# Substitutions in a nanobody designed against a DUF4325 domain-containing protein

Target, a DUF4325 domain-containing protein from Pseudomonadota: MKPMMKTCNISIARDFSTVPAGRYATDGDVSGEVFRECLLRPVLLKGLQVTIDLDDTEGYGSSFLEEAFGGLVREGFTANQLKTMITFISHEDPSLIEEILTYIDDAQRNQH

Starting nanobody: EVQLVESGGGLVQAGGSLRLSCVASGITIGGSLLAWYRQPPGNERDWVATILLSRTRYADSVKGRFTVSRDNAKNTLYLQMNSLEPEDTATYYCWDLFEVIWGQGTLVTVSS

The predicted pose of the binder on its target:
Amino acid sequence: MKPMMKTCNISIARDFSTVPAGRYATDGDVSGEVFRECLLRPVLLKGLQVTIDLDDTEGYGSSFLEEAFGGLVREGFTANQLKTMITFISHEDPSLIEEILTYIDDAQRNQH
Amino acid sequence: EVQLVESGGGLVQAGGSLRLSCVASGITIGGSLLAWYRQPPGNERDWVATILLSRTRYADSVKGRFTVSRDNAKNTLYLQMNSLEPEDTATYYCWDLFEVIWGQGTLVTVSS
């Protein structure tokens, strides 16, 4: 019998913005901090498996991605938890997945 | 237990208007990502609209005609549908992303 695990599918373009931009909430309402705090962290705290679809936006800045995902580590998730809980879809630019994982790993190394 | 119950569907003439309601119990909807989907007869479920906090997003096919909103005091999500077309005929479902739960659906039939 397979484990029954609820899965949450987030499309950034559908569920957040087609033009995500900025790092902090003070930069704007489509920033990495806003995405993390209003959508991503609540879902992860419920223990859901999360698929994040990165396609169909106008692209991502490093500040957005680092704050959204590296910021989760700074808020107490481990890199291993995040890699276990999150699956990425990025058909348009697969290199975004590697970039995000790098930010998660770097944030983990910077935790003393 | 968390439950979503849609209502307000029915038969309406093309060009008409209809308002759907989705009453939630077992959760407070104010912080969740809520959406409307619709399933035309014999087809897959299609995304219609999303609301998160004060942010709303719409499928291109309904922009300018449909408005999603919520009333936190009544714990209710709404879909106001104007300028209805026969192609809007479908079962409409309310969706809560954080709880990963669907409502039972309410049928909308738009006659020409």

The site spanned helical target residues (Ala13 to Phe16, Cys38, Leu39, Pro42, Val43, Lys46), a strand from Thr7 to Ile10, and loop residues including Lys6, Asp29, Val30 and Leu48. Binder CDR2 lay near target Phe16 and Cys38, while CDR3 reached the strand and the helix bearing Pro42. Both chains are numbered sequentially, without an antibody numbering scheme, and all substitutions were in the binder.

All structures and binding effects were computed, and none was tested experimentally. The starting design served as the initial running best.

## Leu53 to Val and Leu97 to Pro

Changing Leu53 to Val and Leu97 to Pro was predicted to be very harmful. Leu53 in CDR2 had rested against target Cys38, and Leu97 in CDR3 against target Cys8 and Ile10. The variant had no reliable pose. Shorter side chains may have missed these surfaces, and proline may have distorted the loop.

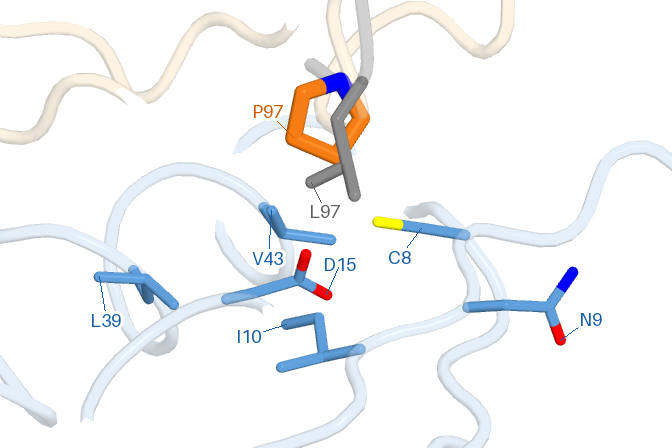
Binder Leu97 to Pro near target Cys8, Ile10 and Leu39, with the old side chain gray, the new one orange and target residues blue. Only one of the repeated predictions is pictured each time, with dashes for its possible hydrogen bonds; the text goes by what most predictions agree on, which may be fewer bonds.

## Thr50 to His and Leu97 to Trp

With Thr50 changed to His and Leu97 to Trp, predicted affinity was far lower. Thr50 in CDR2 had only grazed target Arg14 and Asp15. No dependable complex emerged, perhaps because the rings crowded that spot or the strand beside binder position 97.

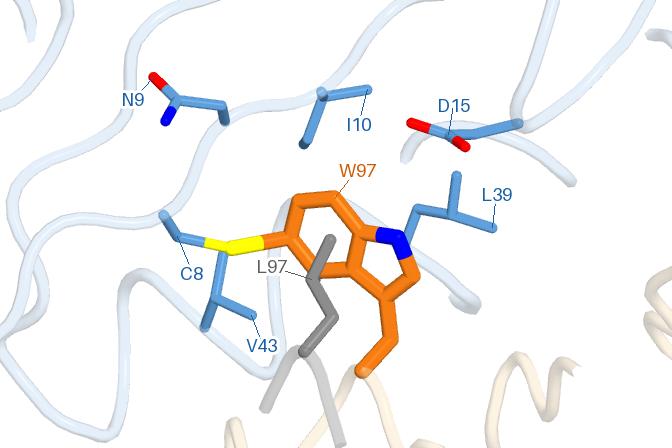
Binder Leu97 to Trp near target Cys8, Asn9 and Ile10.

## Arg57 to Glu and Glu99 to Gln

The variant carrying Arg57 to Glu and Glu99 to Gln greatly underperformed in silico. Arg57 in CDR2 had hydrogen-bonded to the backbone of target Ala13 and Arg14 and lain against Phe16. Glu99 in CDR3 had formed a salt bridge with target Lys46. Glutamate cannot replace arginine's hydrogen-bond donors, and neutral glutamine cannot form a salt bridge, which may explain why the pose became uncertain.

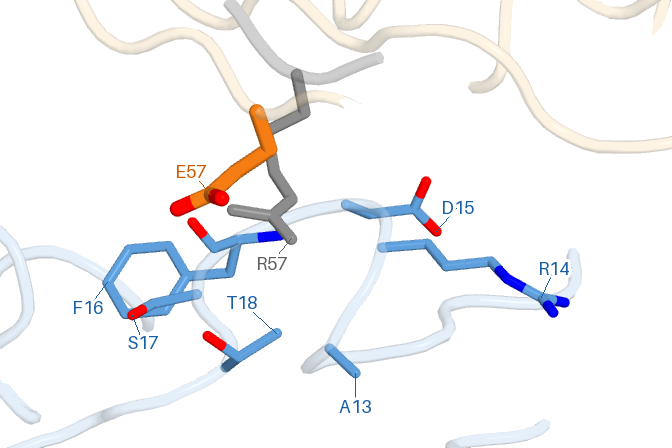
Binder Arg57 to Glu near target Ala13, Arg14 and Phe16.

## Thr50 to Leu and Phe98 to Trp

Thr50 to Leu with Phe98 to Trp was expected to reduce affinity sharply. Phe98 in CDR3 had sat against target Leu39, Pro42, Val43 and Lys46, a largely nonpolar helical patch. The variant could not be placed with confidence. Tryptophan may have been too large there, although Leu50 could also have been responsible.

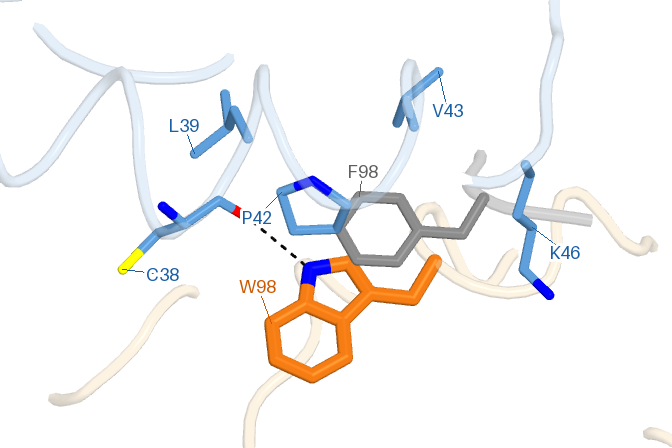
Binder Phe98 to Trp near target Leu39, Pro42, Val43 and Lys46.

## Leu52 to Ile and Val100 to Glu

Replacing Leu52 with Ile and Val100 with Glu gave a variant far inferior by the score. Leu52 in CDR2 had contacted target Leu39, and Val100 in CDR3 had contacted target Lys6 and Leu48. No credible pose remained. Altered branching at position 52 or a charge beside target Leu48 might have disturbed the fit.

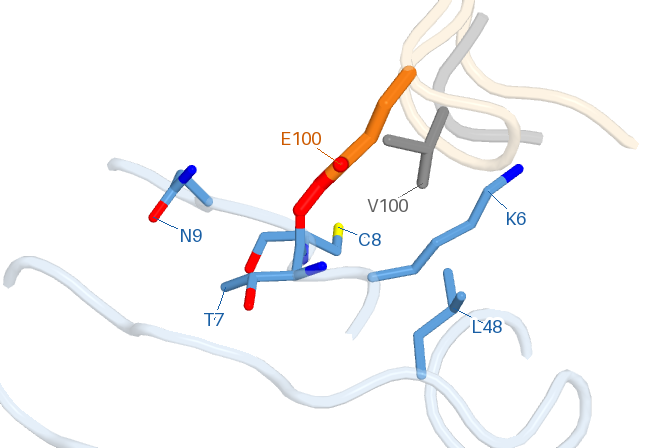
Binder Val100 to Glu near target Lys6, Cys8 and Leu48.

## Leu33 to Arg and Arg57 to Gln

Leu33 to Arg combined with Arg57 to Gln lowered predicted affinity. In CDR1, Arg33 touched target Asp15 and Leu39, as leucine had. Gln57 kept the hydrogen bond to the target Ala13 backbone but left Phe16 and merely rested against Arg14.

Binder Thr50 gained a bond to the target Arg14 backbone, while binder Arg55 in CDR2 gained contact with target Val30 and lost its bond to the Asp29 backbone. The gains apparently did not offset the losses.

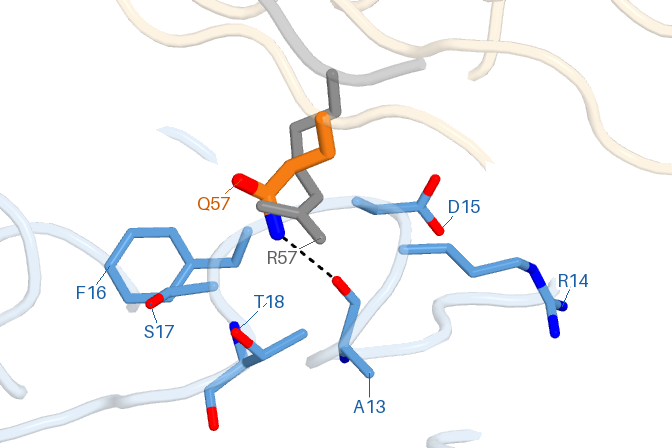
Binder Arg57 to Gln near target Ala13, Arg14 and Phe16.

## Leu33 to Arg and Arg57 to Met

Pairing Leu33 to Arg with Arg57 to Met was predicted to be strongly harmful, and the pose was unreliable. This variant differed from the preceding one only at position 57, so glutamine was better tolerated than methionine alongside Arg33. Its ability to hydrogen-bond to the target backbone was a plausible reason.

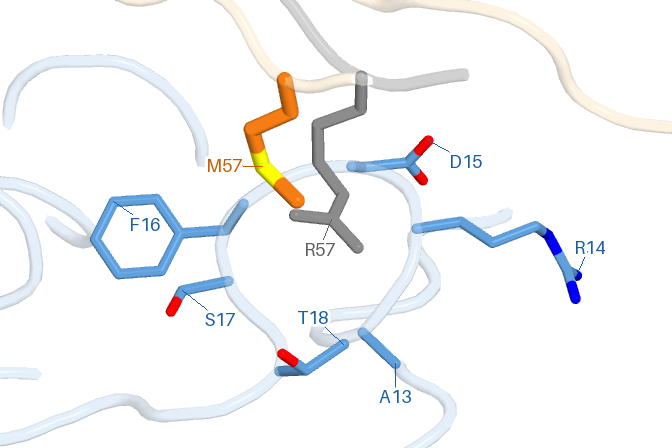
Binder Arg57 to Met near target Ala13, Arg14 and Phe16.

## Gly31 to Asn and Val100 to Gln

The variant with Gly31 to Asn and Val100 to Gln outperformed the running best in silico. Position 31 in CDR1 made no consistent target contact with either residue. Gln100 retained valine's contacts with target Lys6 and Leu48 and also reached Cys8. Its greater length may have helped, although an indirect effect of Asn31 could not be excluded. Both substitutions were carried forward.

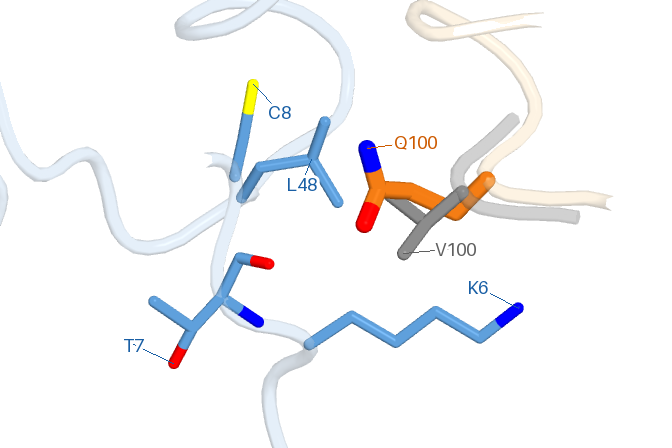
Binder Val100 to Gln near target Lys6, Cys8 and Leu48.

## Leu53 to Trp and Glu99 to Trp

Predicted affinity fell steeply when Leu53 and Glu99 were both changed to Trp. The variant had no dependable pose. It placed a bulky ring where leucine had met target Cys38 and removed the charge that had paired with target Lys46, and either could have been costly.

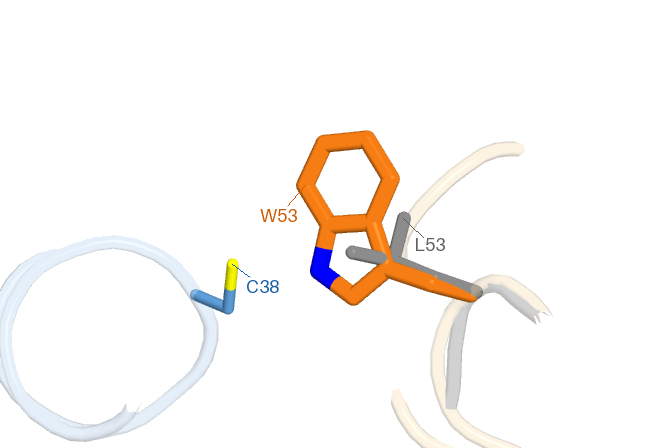
Binder Leu53 to Trp near target Cys38, with the variant superimposed on the earlier design's pose.

## Leu53 to Gly and Phe98 to His

Leu53 to Gly with Phe98 to His was far inferior by the score, with no confidently modeled complex. Glycine left no side chain to meet target Cys38. Histidine, smaller and more polar than phenylalanine, was probably a poorer match for target Leu39, Pro42 and Val43.

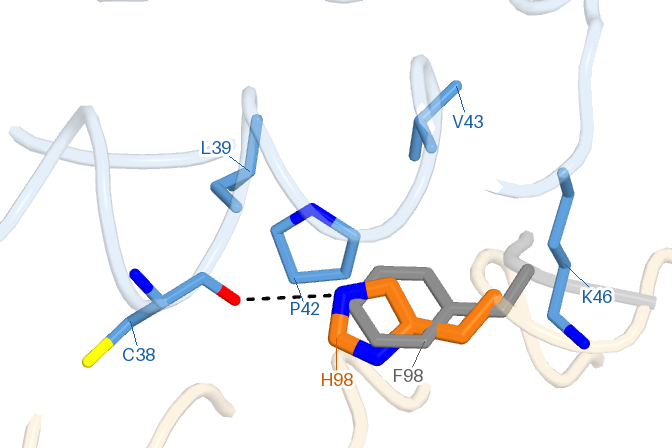
Binder Phe98 to His near target Leu39, Pro42, Val43 and Lys46.

## Arg55 to Lys and Phe98 to Trp

Substituting Lys for Arg55 and Trp for Phe98 was expected to reduce affinity greatly. Arg55 had hydrogen-bonded to the backbone of target Phe16 and Asp29 and formed a salt bridge with Asp29. Lysine preserved the charge, yet the binder's placement became uncertain. This repeated result with Trp98 suggested a poor fit on the helix, though that substitution was never tested alone.

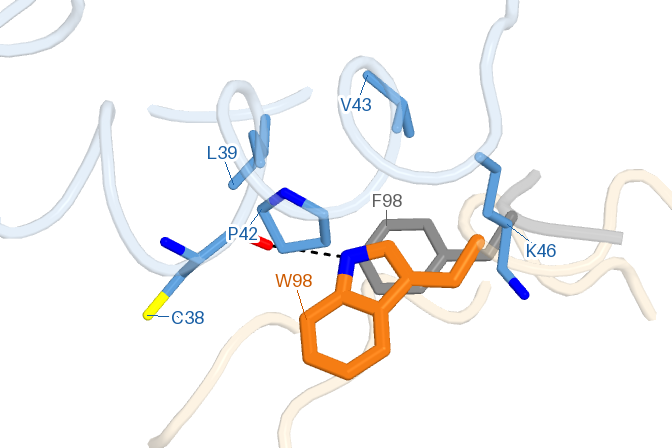
Binder Phe98 to Trp near target Leu39, Pro42, Val43 and Lys46.

## Leu53 to Ile and Phe98 to Ala

With Leu53 changed to Ile and Phe98 to Ala, the variant underperformed by a wide margin in silico. No reliable pose was found. Isoleucine kept a nonpolar group for target Cys38, so losing the ring that had covered the helical patch seemed the likelier cause.

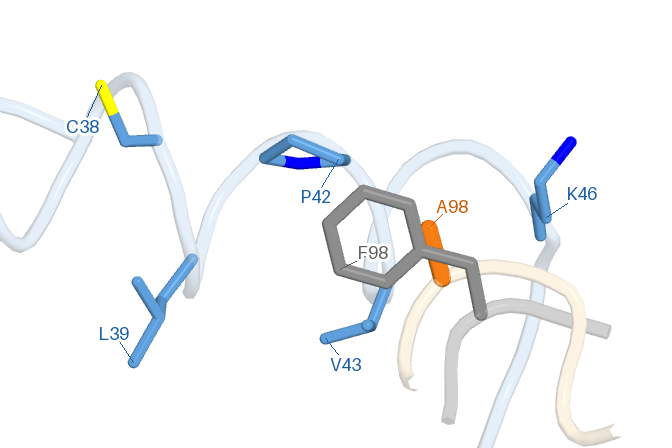
Binder Phe98 to Ala near target Leu39, Pro42, Val43 and Lys46.

## Leu53 to Asp and Phe98 to Leu

Leu53 to Asp together with Phe98 to Leu was predicted to be very harmful. Asp53 lost contact with target Cys38, while Leu98 kept target Pro42 and Val43 but no longer reached Leu39 or Lys46. Binder Thr50 gained a hydrogen bond to target Asp15, and binder Arg57 exchanged its bond to the target Arg14 backbone for packing. Reduced nonpolar contact probably dominated.

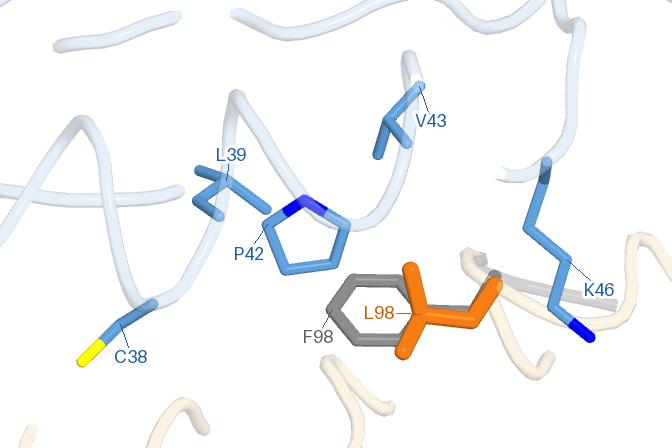
Binder Phe98 to Leu near target Leu39, Pro42, Val43 and Lys46.

## Leu52 to Ala and Arg55 to Pro

Changing Leu52 to Ala and Arg55 to Pro gave much lower predicted affinity and no trustworthy pose. Alanine was probably too short to reach target Leu39. Proline could not reproduce arginine's bonds to target Phe16 and Asp29, and may also have reshaped CDR2.

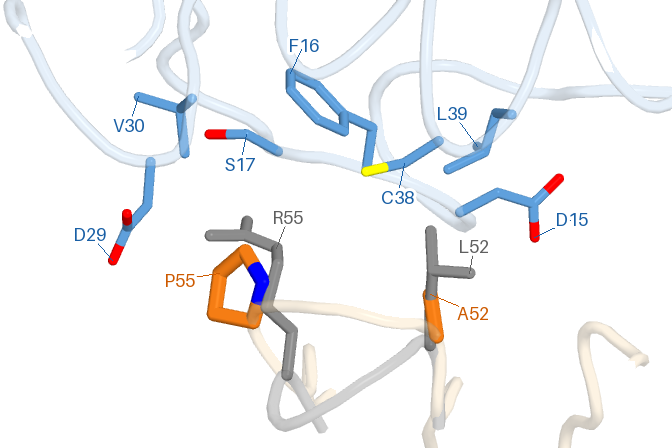
Binder Arg55 to Pro and Leu52 to Ala near target Phe16, Asp29, Cys38 and Leu39.

## Arg57 to Gly and Phe98 to Leu

The combination of Arg57 to Gly and Phe98 to Leu was inferior by the score. Gly57 gave up the bonds to the backbone of target Ala13 and Arg14. Leu98 contacted target Pro42, Val43 and Lys46 but again missed Leu39. The decline was smaller than when Leu98 accompanied Asp53, suggesting that, in this background, Gly57 cost less than Asp53.

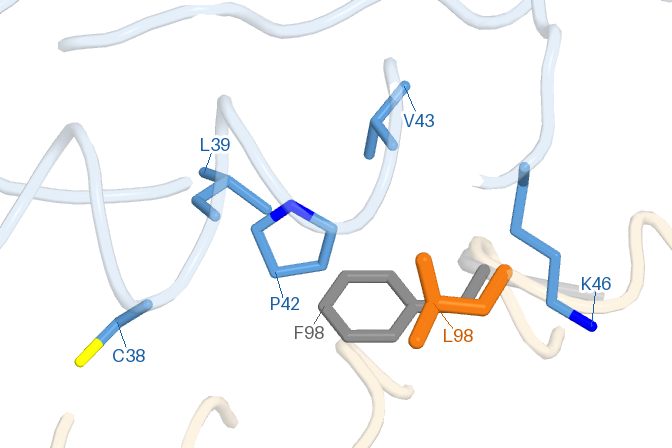
Binder Phe98 to Leu near target Leu39, Pro42, Val43 and Lys46.

## Ser32 to His and Arg55 to Asn

Ser32 to His with Arg55 to Asn was expected to enhance affinity greatly. Position 32 in CDR1 had no persistent target contact before or after. Asn55 kept the hydrogen bond to the target Phe16 backbone but lost both interactions with Asp29. Binder Arg57 switched from bonding to the target Arg14 backbone to packing against that residue.

These contacts did not explain the gain, but they indicated that the salt bridge to target Asp29 was dispensable. This variant became the running best.

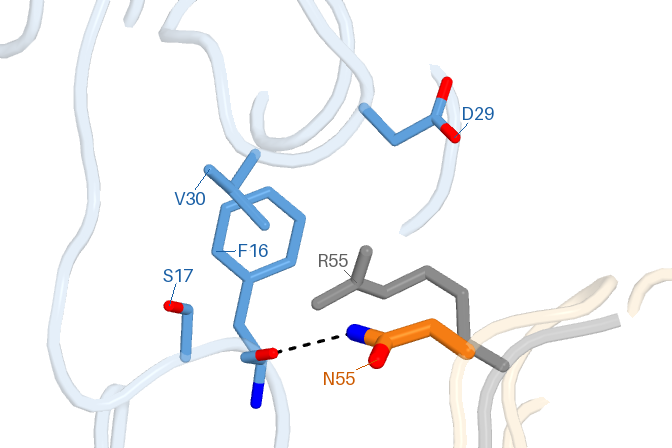
Binder Arg55 to Asn near target Phe16, Asp29 and Val30.

## Leu33 to Ala and Asn55 to Leu

Changing Leu33 to Ala and Asn55 to Leu was predicted to be helpful. Ala33 withdrew from target Asp15 and only brushed Leu39. Leu55 traded the backbone hydrogen bond for packing against target Phe16 and Val30, nonpolar partners well suited to leucine. Binder Thr50 also gained a hydrogen bond to target Asp15, possibly helped by the room alanine left. Both substitutions were retained, their separate effects unresolved.

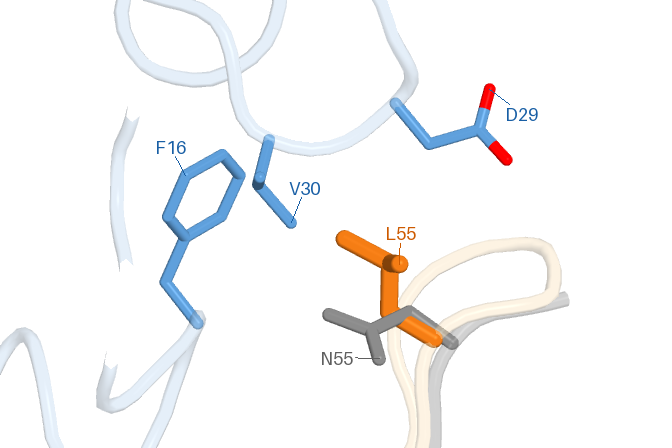
Binder Asn55 to Leu near target Phe16, Asp29 and Val30.

## Leu55 to Arg and Gln100 to Val

Returning Leu55 to Arg and Gln100 to Val made predicted affinity far lower. Arg55 restored the bond to the target Phe16 backbone and the salt bridge with Asp29, but gave up leucine's packing against Phe16 and Val30. Val100 touched only target Lys6, losing Cys8 and Leu48. Binder framework Tyr37 gained a hydrogen bond to target Arg14. The added polar interactions apparently did not make up for the lost packing.

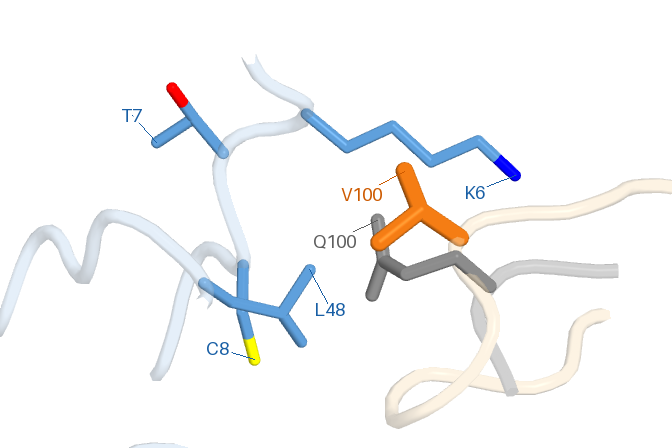
Binder Gln100 to Val near target Lys6, Cys8 and Leu48.

## The final design

The best design overall carried Asn31, His32, Ala33, Leu55 and Gln100. It far outperformed the starting nanobody in silico, and its interface was modeled with confidence.

Final nanobody: EVQLVESGGGLVQAGGSLRLSCVASGITIGNHALAWYRQPPGNERDWVATILLSLTRYADSVKGRFTVSRDNAKNTLYLQMNSLEPEDTATYYCWDLFEQIWGQGTLVTVSS

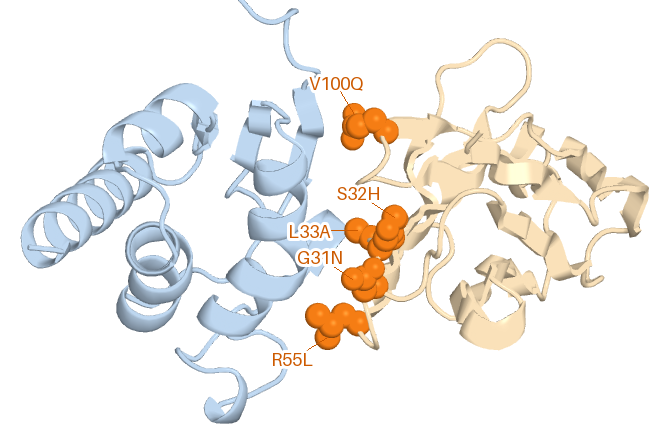
The final complex, with the target pale blue, the binder pale orange and side chains that differ from the start as orange spheres.

## What the predictions favored

The predictions favored nonpolar coverage of the target's helices. Binder Phe98 covered target Leu39, Pro42, Val43 and Lys46. Binder Leu52 met target Phe16, Cys38 and Leu39, Leu53 met Cys38, and Leu55 met Phe16 and Val30. Along the strand and adjoining loops, binder Leu97 contacted target Cys8, and the long, neutral Gln100 spanned Lys6, Cys8 and Leu48.

Polar side chains were favored at specific points: binder Thr50 bonded to target Asp15, Arg57 to the Ala13 backbone, and Glu99 to Lys46. Binder Arg57 and framework Trp47 also lay against target Arg14. Ala33 was sufficient in CDR1, while any contribution from Asn31 and His32 was presumably indirect.

The predictions argued against replacing binder Phe98 with larger, smaller or more polar residues, altering the leucines at 52, 53 and 97, removing the charges at 57 and 99, or trading Leu55's packing for a salt bridge with target Asp29. Because substitutions were always made in pairs, these preferences remained inferences about individual positions.